A phenylalanine on a helix of the target, an archaeal MIP18 family-like domain-containing protein, offered its aromatic ring to all three complementarity-determining regions (CDRs) of the starting binder, a 124-residue nanobody. All structures and binding outcomes described here came from computation rather than measurement.

The target sequence was: MNKKQLTRKIAKIIGNWKDVHDDKVFFERDYVKKIEVDPSGTVFLTIKPSRPHCPCCLLNLKKLSKKLRSNKQIHSVNFTIIDVPEPHRWMQILND

The starting nanobody was: QVQLQESGGGLVQAGGSLRLSCAASGRTASYFDMGWFRQAPGKEREFVATVSRDGGSTVYADFVKGRFTLSRDNAKNMVYLQMNSLKPEDTAVYYCGARYPYITDTGADSYEYWGQGTQVTVSS

The two are predicted to dock like this:
């Protein structure tokens, strides 16, 4: 799968990922701000969580990361979290 | 699931204008980036223009040279391609496409859903 096809597949997975607080998917909300894939298979995601101080949202993003990493072409997933009080805490947990 | 239907094609004299419409339906139709492509006989499908889901960003192929304007009305789930100063080389079937946002590639393989196309014929 080439980089363009992988990026499209990733965008589809992330955009259709369900929010924990309703039956909507990320695509129907403006949670996903940026998706990039580098040549080494690292996925960079810029995400605005649905609620800025919510453990359920954090856990849901960890599950998303695990789903993405199940694809052998994806080496790692790197989150940039925005519009939360302590974004470094989120990123420390998500990017371990 | 998104369904797309193009309309507004037809026969027009060189130098004339046409306005293509793309009606999008489906629960999530307004959440996609939308684009127009064209395909002339014996040629591959060619990028024309794309507009972001919120209408705030538009990209045109170089051959457009300001002759075409792409716009969208999310209240009506409509996308419009205003084509002015038409030339015989603009003769093609024009296709409306929808893709997930977050993608900057303009290639046809980035698009998930397609309409059936509308014929534009420009006579000299």

Residues were numbered sequentially along each chain, not by an antibody scheme. The phenylalanine, target Phe27, was surrounded by the binder's Thr28, Tyr31 and Phe32 in CDR1 and Tyr100 and Pro101 in CDR3, while Arg53 in CDR2 reached its backbone. CDR3 also lay along a basic target helix bearing Lys4, Arg8 and Lys12. Each trial introduced mutations into the parent, the best nanobody found up to that point.

Trial 1 tested R53I+E112D. In the parent, Arg53 hydrogen-bonded to the backbone of target Phe27, and Glu112 in CDR3 formed salt bridges with target Arg8 and Lys12. The predicted effect on binding was a large loss, and the parent was retained. The variant could not be placed reliably on the target. Isoleucine has no side-chain hydrogen-bond donor, and aspartate keeps glutamate's charge with less reach, so either mutation may have contributed.

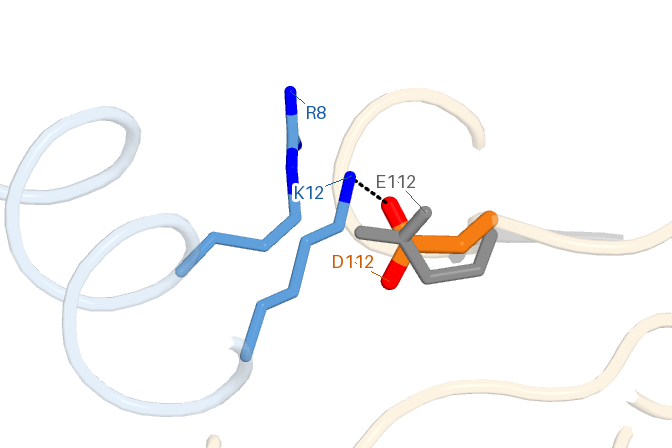
E112D is shown beside target Arg8 and Lys12, with the old side chain gray, the new one orange and target residues blue. Each close-up shows one of several predicted models, with close polar atoms joined by dashes; the description keeps to bonds found in a majority of the models.

Trial 2, Y31F+R53L, altered Tyr31, which rested against target Phe27 and Glu28, and the backbone-bonding Arg53. The variant was predicted to be affinity-lowering. Phe31 kept both contacts, whereas Leu53 found no stable partner. Binder Tyr102 gained hydrogen bonds to the backbone of target Ala11 and Gly15, but these evidently did not compensate. Leucine may have been poorly suited to a position that had made a polar contact.

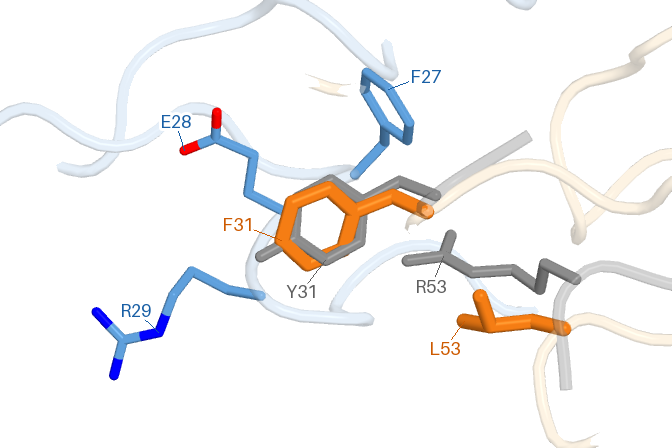
Y31F+R53L is shown with target Phe27, Glu28 and Arg29.

In trial 3, Y31I+Y100E replaced two rings that touched target Phe27. Tyr100 also lay against target Ala11 and Lys12 and hydrogen-bonded to Asn16. The variant was dropped, with much weaker predicted binding. No dependable model of the complex emerged, but putting a carboxylate between an alanine and a phenylalanine would plausibly sacrifice packing and incur a cost for shedding water.

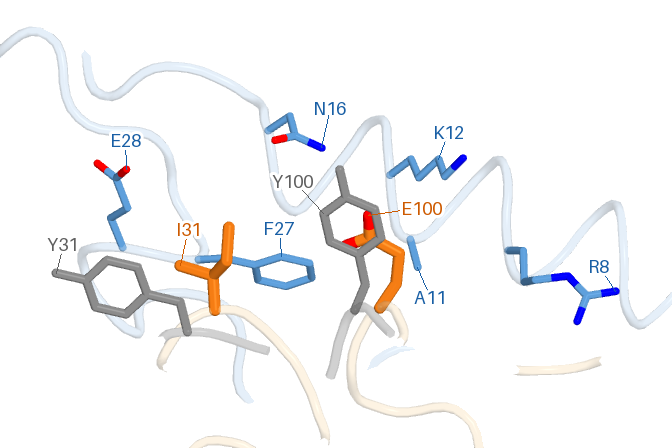
Y31I+Y100E is shown with target Arg8, Ala11, Lys12, Asn16, Phe27 and Glu28.

Trial 4, T28P+R53K, changed binder Thr28, which contacted target Phe27 and Glu28, along with the hydrogen-bond donor Arg53. With these mutations in place, predicted binding fell sharply. The new contacts were uncertain. Proline might have distorted CDR1, and keeping a positive charge at position 53 was not enough to protect this pair.

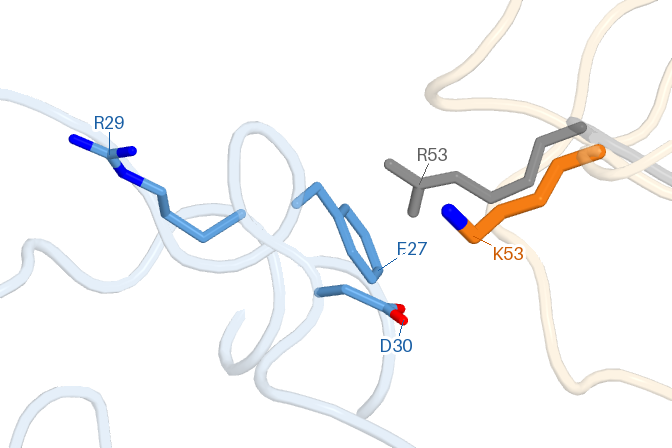
R53K is shown near target Phe27, Arg29 and Asp30.

Trial 5 introduced Y31A+E112Y, replacing the ring beside target Phe27 and Glu28 and the carboxylate paired with target Arg8 and Lys12. By computation, the pair likely disfavored complex formation. Although the binding geometry was unresolved, alanine offers little packing surface and neutral tyrosine cannot form salt bridges, either of which could explain the loss.

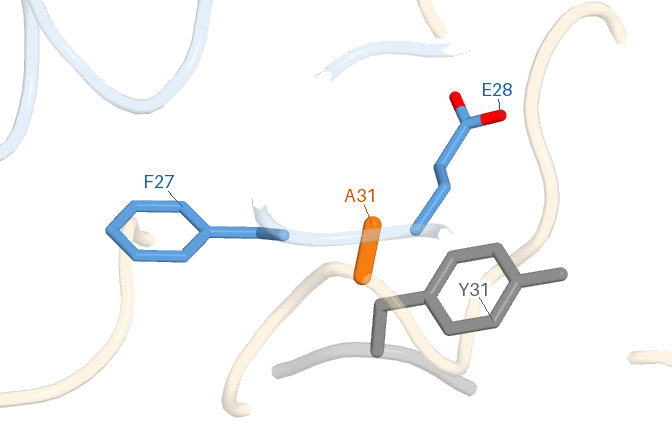
Y31A is shown beside target Phe27 and Glu28.

Trial 6 examined F32V+D109N. Binder Phe32 touched target Phe27, and Asp109 hydrogen-bonded through its own backbone to target Arg8. The computed verdict on binding was a loss, and no trustworthy arrangement was obtained. Since asparagine could in principle keep a backbone bond, the smaller valine was a plausible cause, though removing a negative charge near the basic helix may also have mattered.

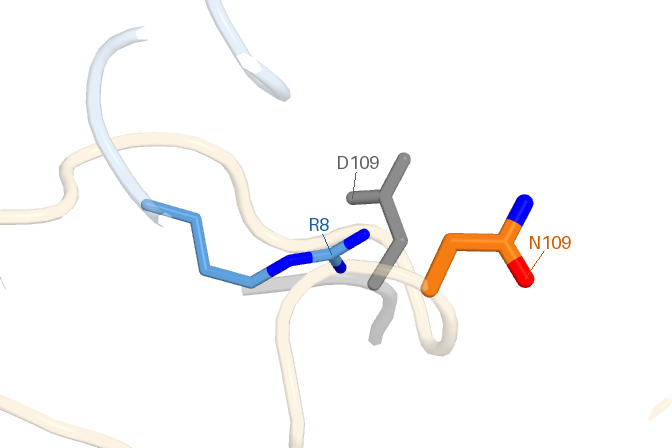
D109N is shown with target Arg8.

In trial 7, I103V+E112D shortened two CDR3 side chains: Ile103, which lay against target Arg8 and Ala11, and Glu112, which bridged target Arg8 and Lys12. The prediction classed the variant as affinity-lowering. Its contacts could not be assigned. Each mutation removed only one carbon, suggesting that reach toward this helix mattered at one or both positions.

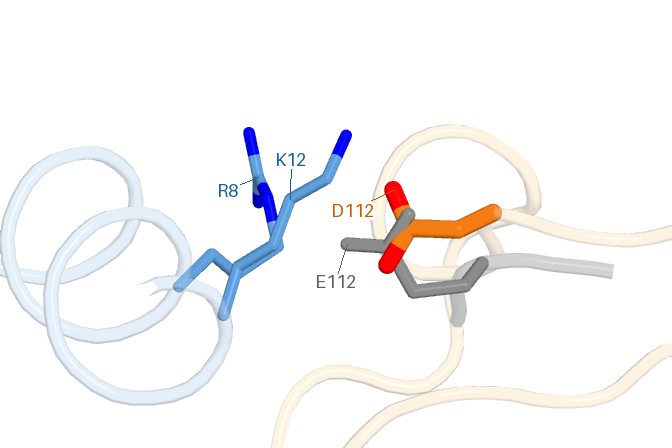
E112D is shown facing target Arg8 and Lys12.

Trial 8, Y31F+R53Q, again changed the tyrosine on target Phe27 and Glu28 and the arginine bonded to the Phe27 backbone. The variant brought neither clear gain nor clear loss in predicted binding, and the parent stayed. Phe31 preserved the packing, while Gln53 made no lasting contact. The tyrosine hydroxyl and the arginine's hydrogen bond thus appeared dispensable. This variant differed from that of trial 2 only at position 53, where polar glutamine perhaps tolerated solvent exposure better than leucine.

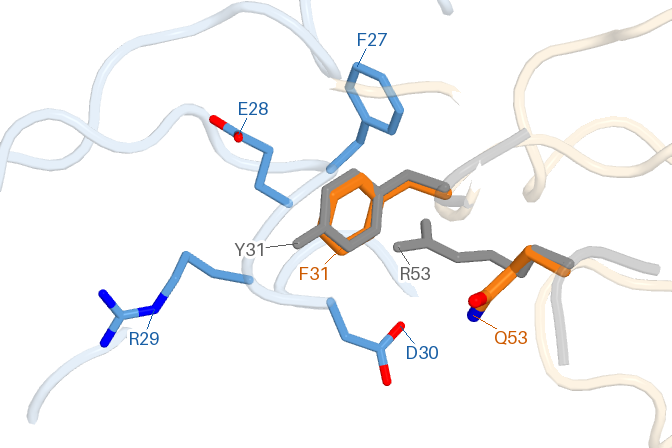
Y31F+R53Q is shown with target Phe27, Glu28, Arg29 and Asp30.

Trial 9 tested F32Y+R53H, at binder residues that respectively packed against target Phe27 and bonded to its backbone. With both in place, computed binding dropped steeply, and the nanobody had no well-defined position. The added hydroxyl may have been hard to accommodate beside the target ring, but its effect could not be separated from that of histidine.

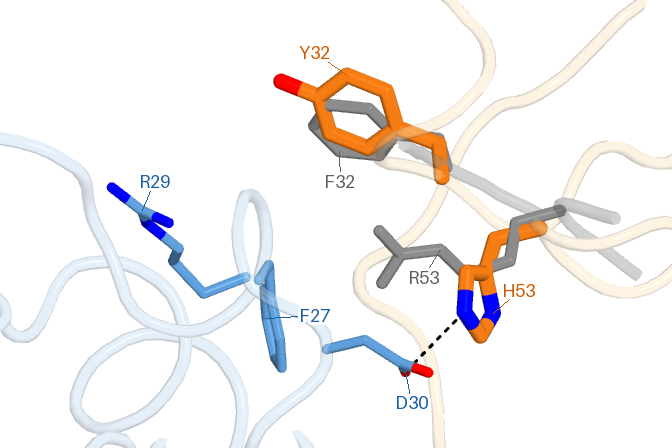
F32Y+R53H is shown with target Phe27, Arg29 and Asp30.

Trial 10, R53S+I103V, shortened the donor to the target Phe27 backbone and the side chain resting on target Arg8 and Ala11. The pair was predicted to disfavor complex formation. No reliable contacts were available to explain this. I103V had now appeared in two unfavorable pairs, consistent with a packing role for the full isoleucine, though not proof of one.

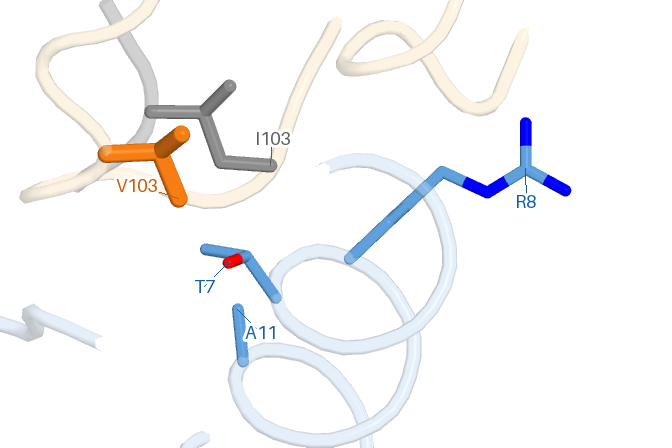
I103V is shown beside target Thr7, Arg8 and Ala11.

In trial 11, Y100E+Y102M replaced two CDR3 tyrosines. Tyr100 contacted target Ala11, Lys12, Asn16 and Phe27, and Tyr102 leaned on target Val32 and Ile35. The prediction for binding was a large loss. The complex could not be modelled with confidence, but removing both rings probably stripped away much of the loop's nonpolar contact surface.

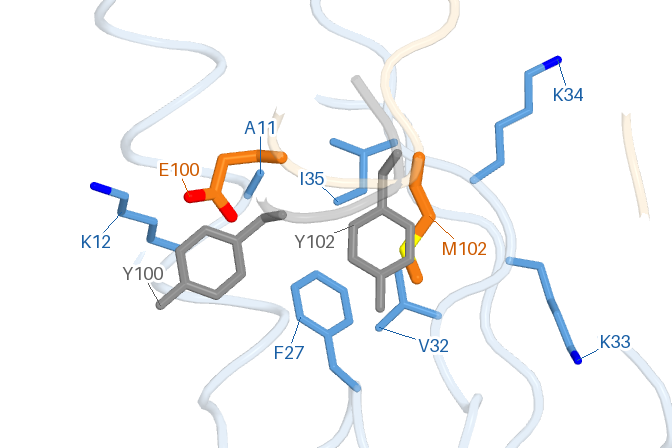
Y100E+Y102M is shown with target Ala11, Lys12, Phe27 and Val32 through Ile35.

Trial 12, Y31R+Y100E, put charged residues in place of two tyrosines flanking target Phe27. The variant was computed to be strongly affinity-lowering, and its placement was uncertain. Y100E had now accompanied a large loss with three different partners, which implicated the glutamate, although it was never tested alone.

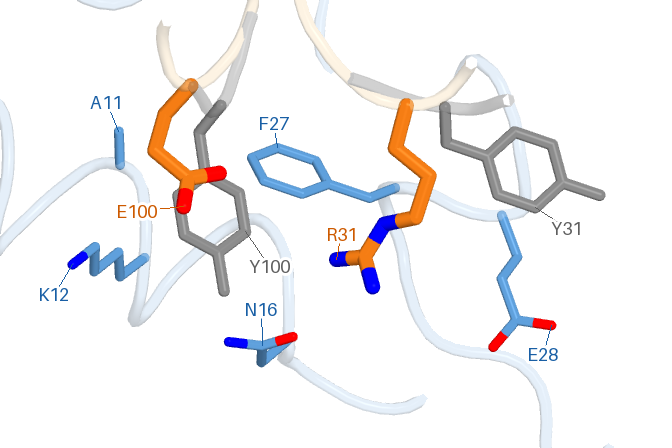
Y31R+Y100E is shown with target Ala11, Lys12, Asn16, Phe27 and Glu28.

Trial 13 introduced G107S+D109P in CDR3. Gly107 had no persistent target contact, and Asp109 made its backbone hydrogen bond to target Arg8. The variant was kept as the new parent, with much stronger predicted binding. Ser107 hydrogen-bonded to target Lys4, and Pro109 packed against that lysine while preserving the bond to Arg8. Binder Tyr102 also settled against target Ala11 and bonded to the backbone of Ala11 and Gly15. Replacing glycine and adding proline both restrict a backbone, so the pair may have steadied the loop as well as adding contacts.

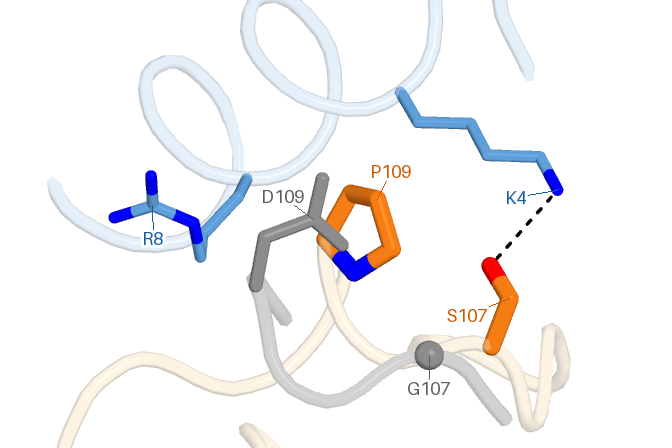
G107S+D109P is shown with target Lys4 and Arg8.

Trial 14 applied R53H+E112D to this parent, in which Arg53 still bonded to the target Phe27 backbone and Glu112 still paired with target Arg8 and Lys12. With these mutations, predicted binding fell markedly, and no credible bound structure resulted. This third loss involving E112D strengthened the inference that the salt bridges needed glutamate's length.

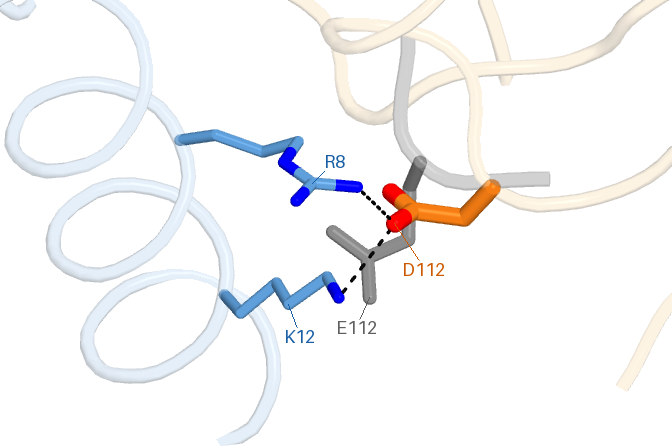
E112D is shown next to target Arg8 and Lys12.

In trial 15, Y31W+Y100W enlarged the ring on target Phe27 and Glu28 and the ring lodged among target Ala11, Lys12, Asn16 and Phe27. The modelling indicated that the pair strongly disfavored complex formation. The new contacts were undetermined. Aromatic character alone seemed insufficient: tryptophan may have crowded either position, or failed to reproduce the hydrogen bond to target Asn16.

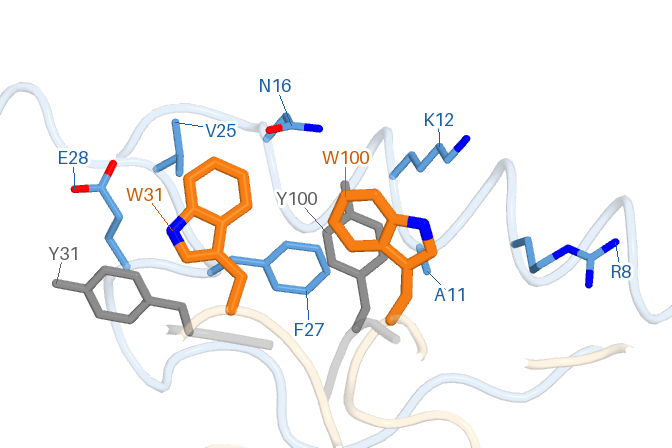
Y31W+Y100W is shown with target Arg8, Ala11, Lys12, Asn16, Val25, Phe27 and Glu28.

Trial 16 tested Y31L+S110Y. Tyr31 lay against target Phe27 and Glu28, while Ser110 in CDR3 only grazed target Arg8. The predicted effect on binding was a gain, and the variant became the parent. Leu31 kept both contacts, and Tyr110 packed against target Lys4 and Thr7, although binder Asp105 lost its packing and salt bridge with that lysine. Position 31 apparently did not require a ring, but the improvement could have come from either mutation.

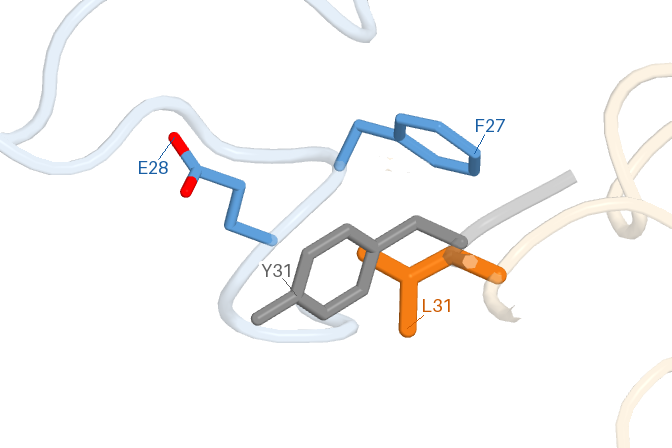
Y31L is shown beside target Phe27 and Glu28.

Trial 17, F32M+Y100L, replaced two further aromatic neighbours of target Phe27, of which Tyr100 also engaged target Ala11, Lys12 and Asn16. The variant was predicted to be strongly affinity-lowering. Met32 and Leu100 both still touched target Phe27, and Leu100 reached Ala11, but the Lys12 packing and Asn16 hydrogen bond disappeared. Binder Thr28 also lost contact with target Glu28, and binder Glu112 lost its salt bridge to target Arg8. Nonpolar contact alone apparently could not hold the surrounding interface in place.

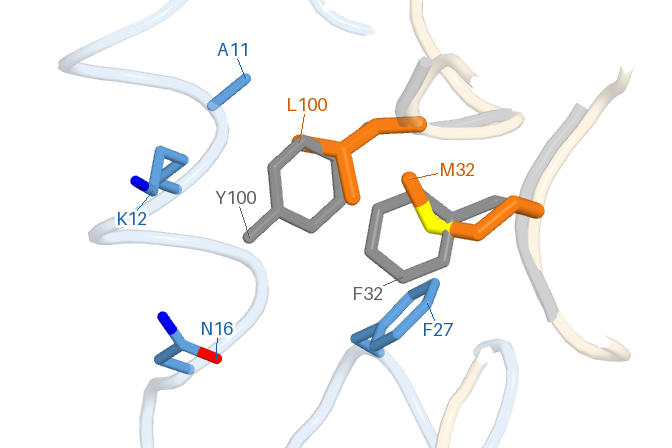
F32M+Y100L is shown with target Ala11, Lys12, Asn16 and Phe27.

Trial 18 examined R53H+Y110T. In this parent, Arg53 formed a salt bridge with target Asp30, and Tyr110 rested on target Lys4 and Thr7. The variant was kept, with better predicted binding. His53 had no stable partner, and Thr110 only brushed target Lys4 and Arg8. Elsewhere, binder Tyr102, Ile103 and Thr104 gained packing against target Phe27, Thr7 and Lys34, respectively, while Leu31 lost its contact with target Glu28. The mutated residues' own contacts did not explain the gain, which may have reflected a resettling of CDR3.

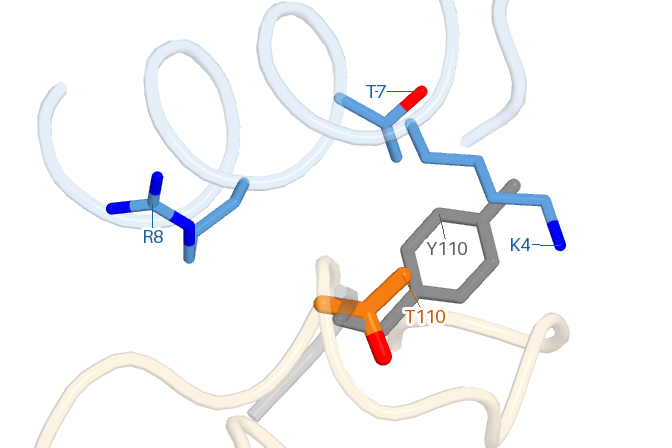
Y110T is shown with target Lys4, Thr7 and Arg8.

The best design overall carried Y31L+R53H+G107S+D109P+S110T relative to the start. It had a confidently modelled interface and was predicted to bind far better than the starting nanobody.

Its sequence was: QVQLQESGGGLVQAGGSLRLSCAASGRTASLFDMGWFRQAPGKEREFVATVSHDGGSTVYADFVKGRFTLSRDNAKNMVYLQMNSLKPEDTAVYYCGARYPYITDTSAPTYEYWGQGTQVTVSS

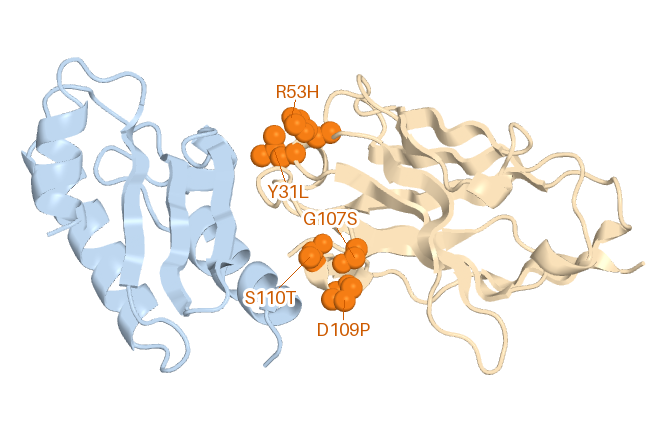
The whole final complex is shown with the target pale blue, the binder pale orange and the side chains that differ from the start as orange spheres.

Taken together, the predictions favored a binder that enclosed target Phe27 with Thr28, Phe32, Tyr100, Pro101 and a hydrophobic residue at position 31, where leucine, phenylalanine and tyrosine all served. CDR3 carried most of the interface. Its Tyr100 and Tyr102 combined packing with hydrogen bonds, the former to target Asn16 and the latter to the backbone of target Ala11, Gly15 and Ile35, while its Ile103 covered target Thr7, Ala11 and Ile35. Along the basic helix, the favored arrangement paired binder Glu112 with target Arg8 and Lys12, and gathered acidic Asp105, small polar Ser107 and rigid Pro109 around target Lys4. Binder positions 53 and 110 needed little direct contact, although results at 53 varied with the side chain and the accompanying mutations.

The predictions argued against replacing the binder's Tyr100 with a charged, aliphatic or larger residue, shortening or neutralizing its Glu112, trimming its Ile103, or substituting its Phe32. Because mutations always came in pairs, these cautions rested on recurring patterns rather than isolated effects.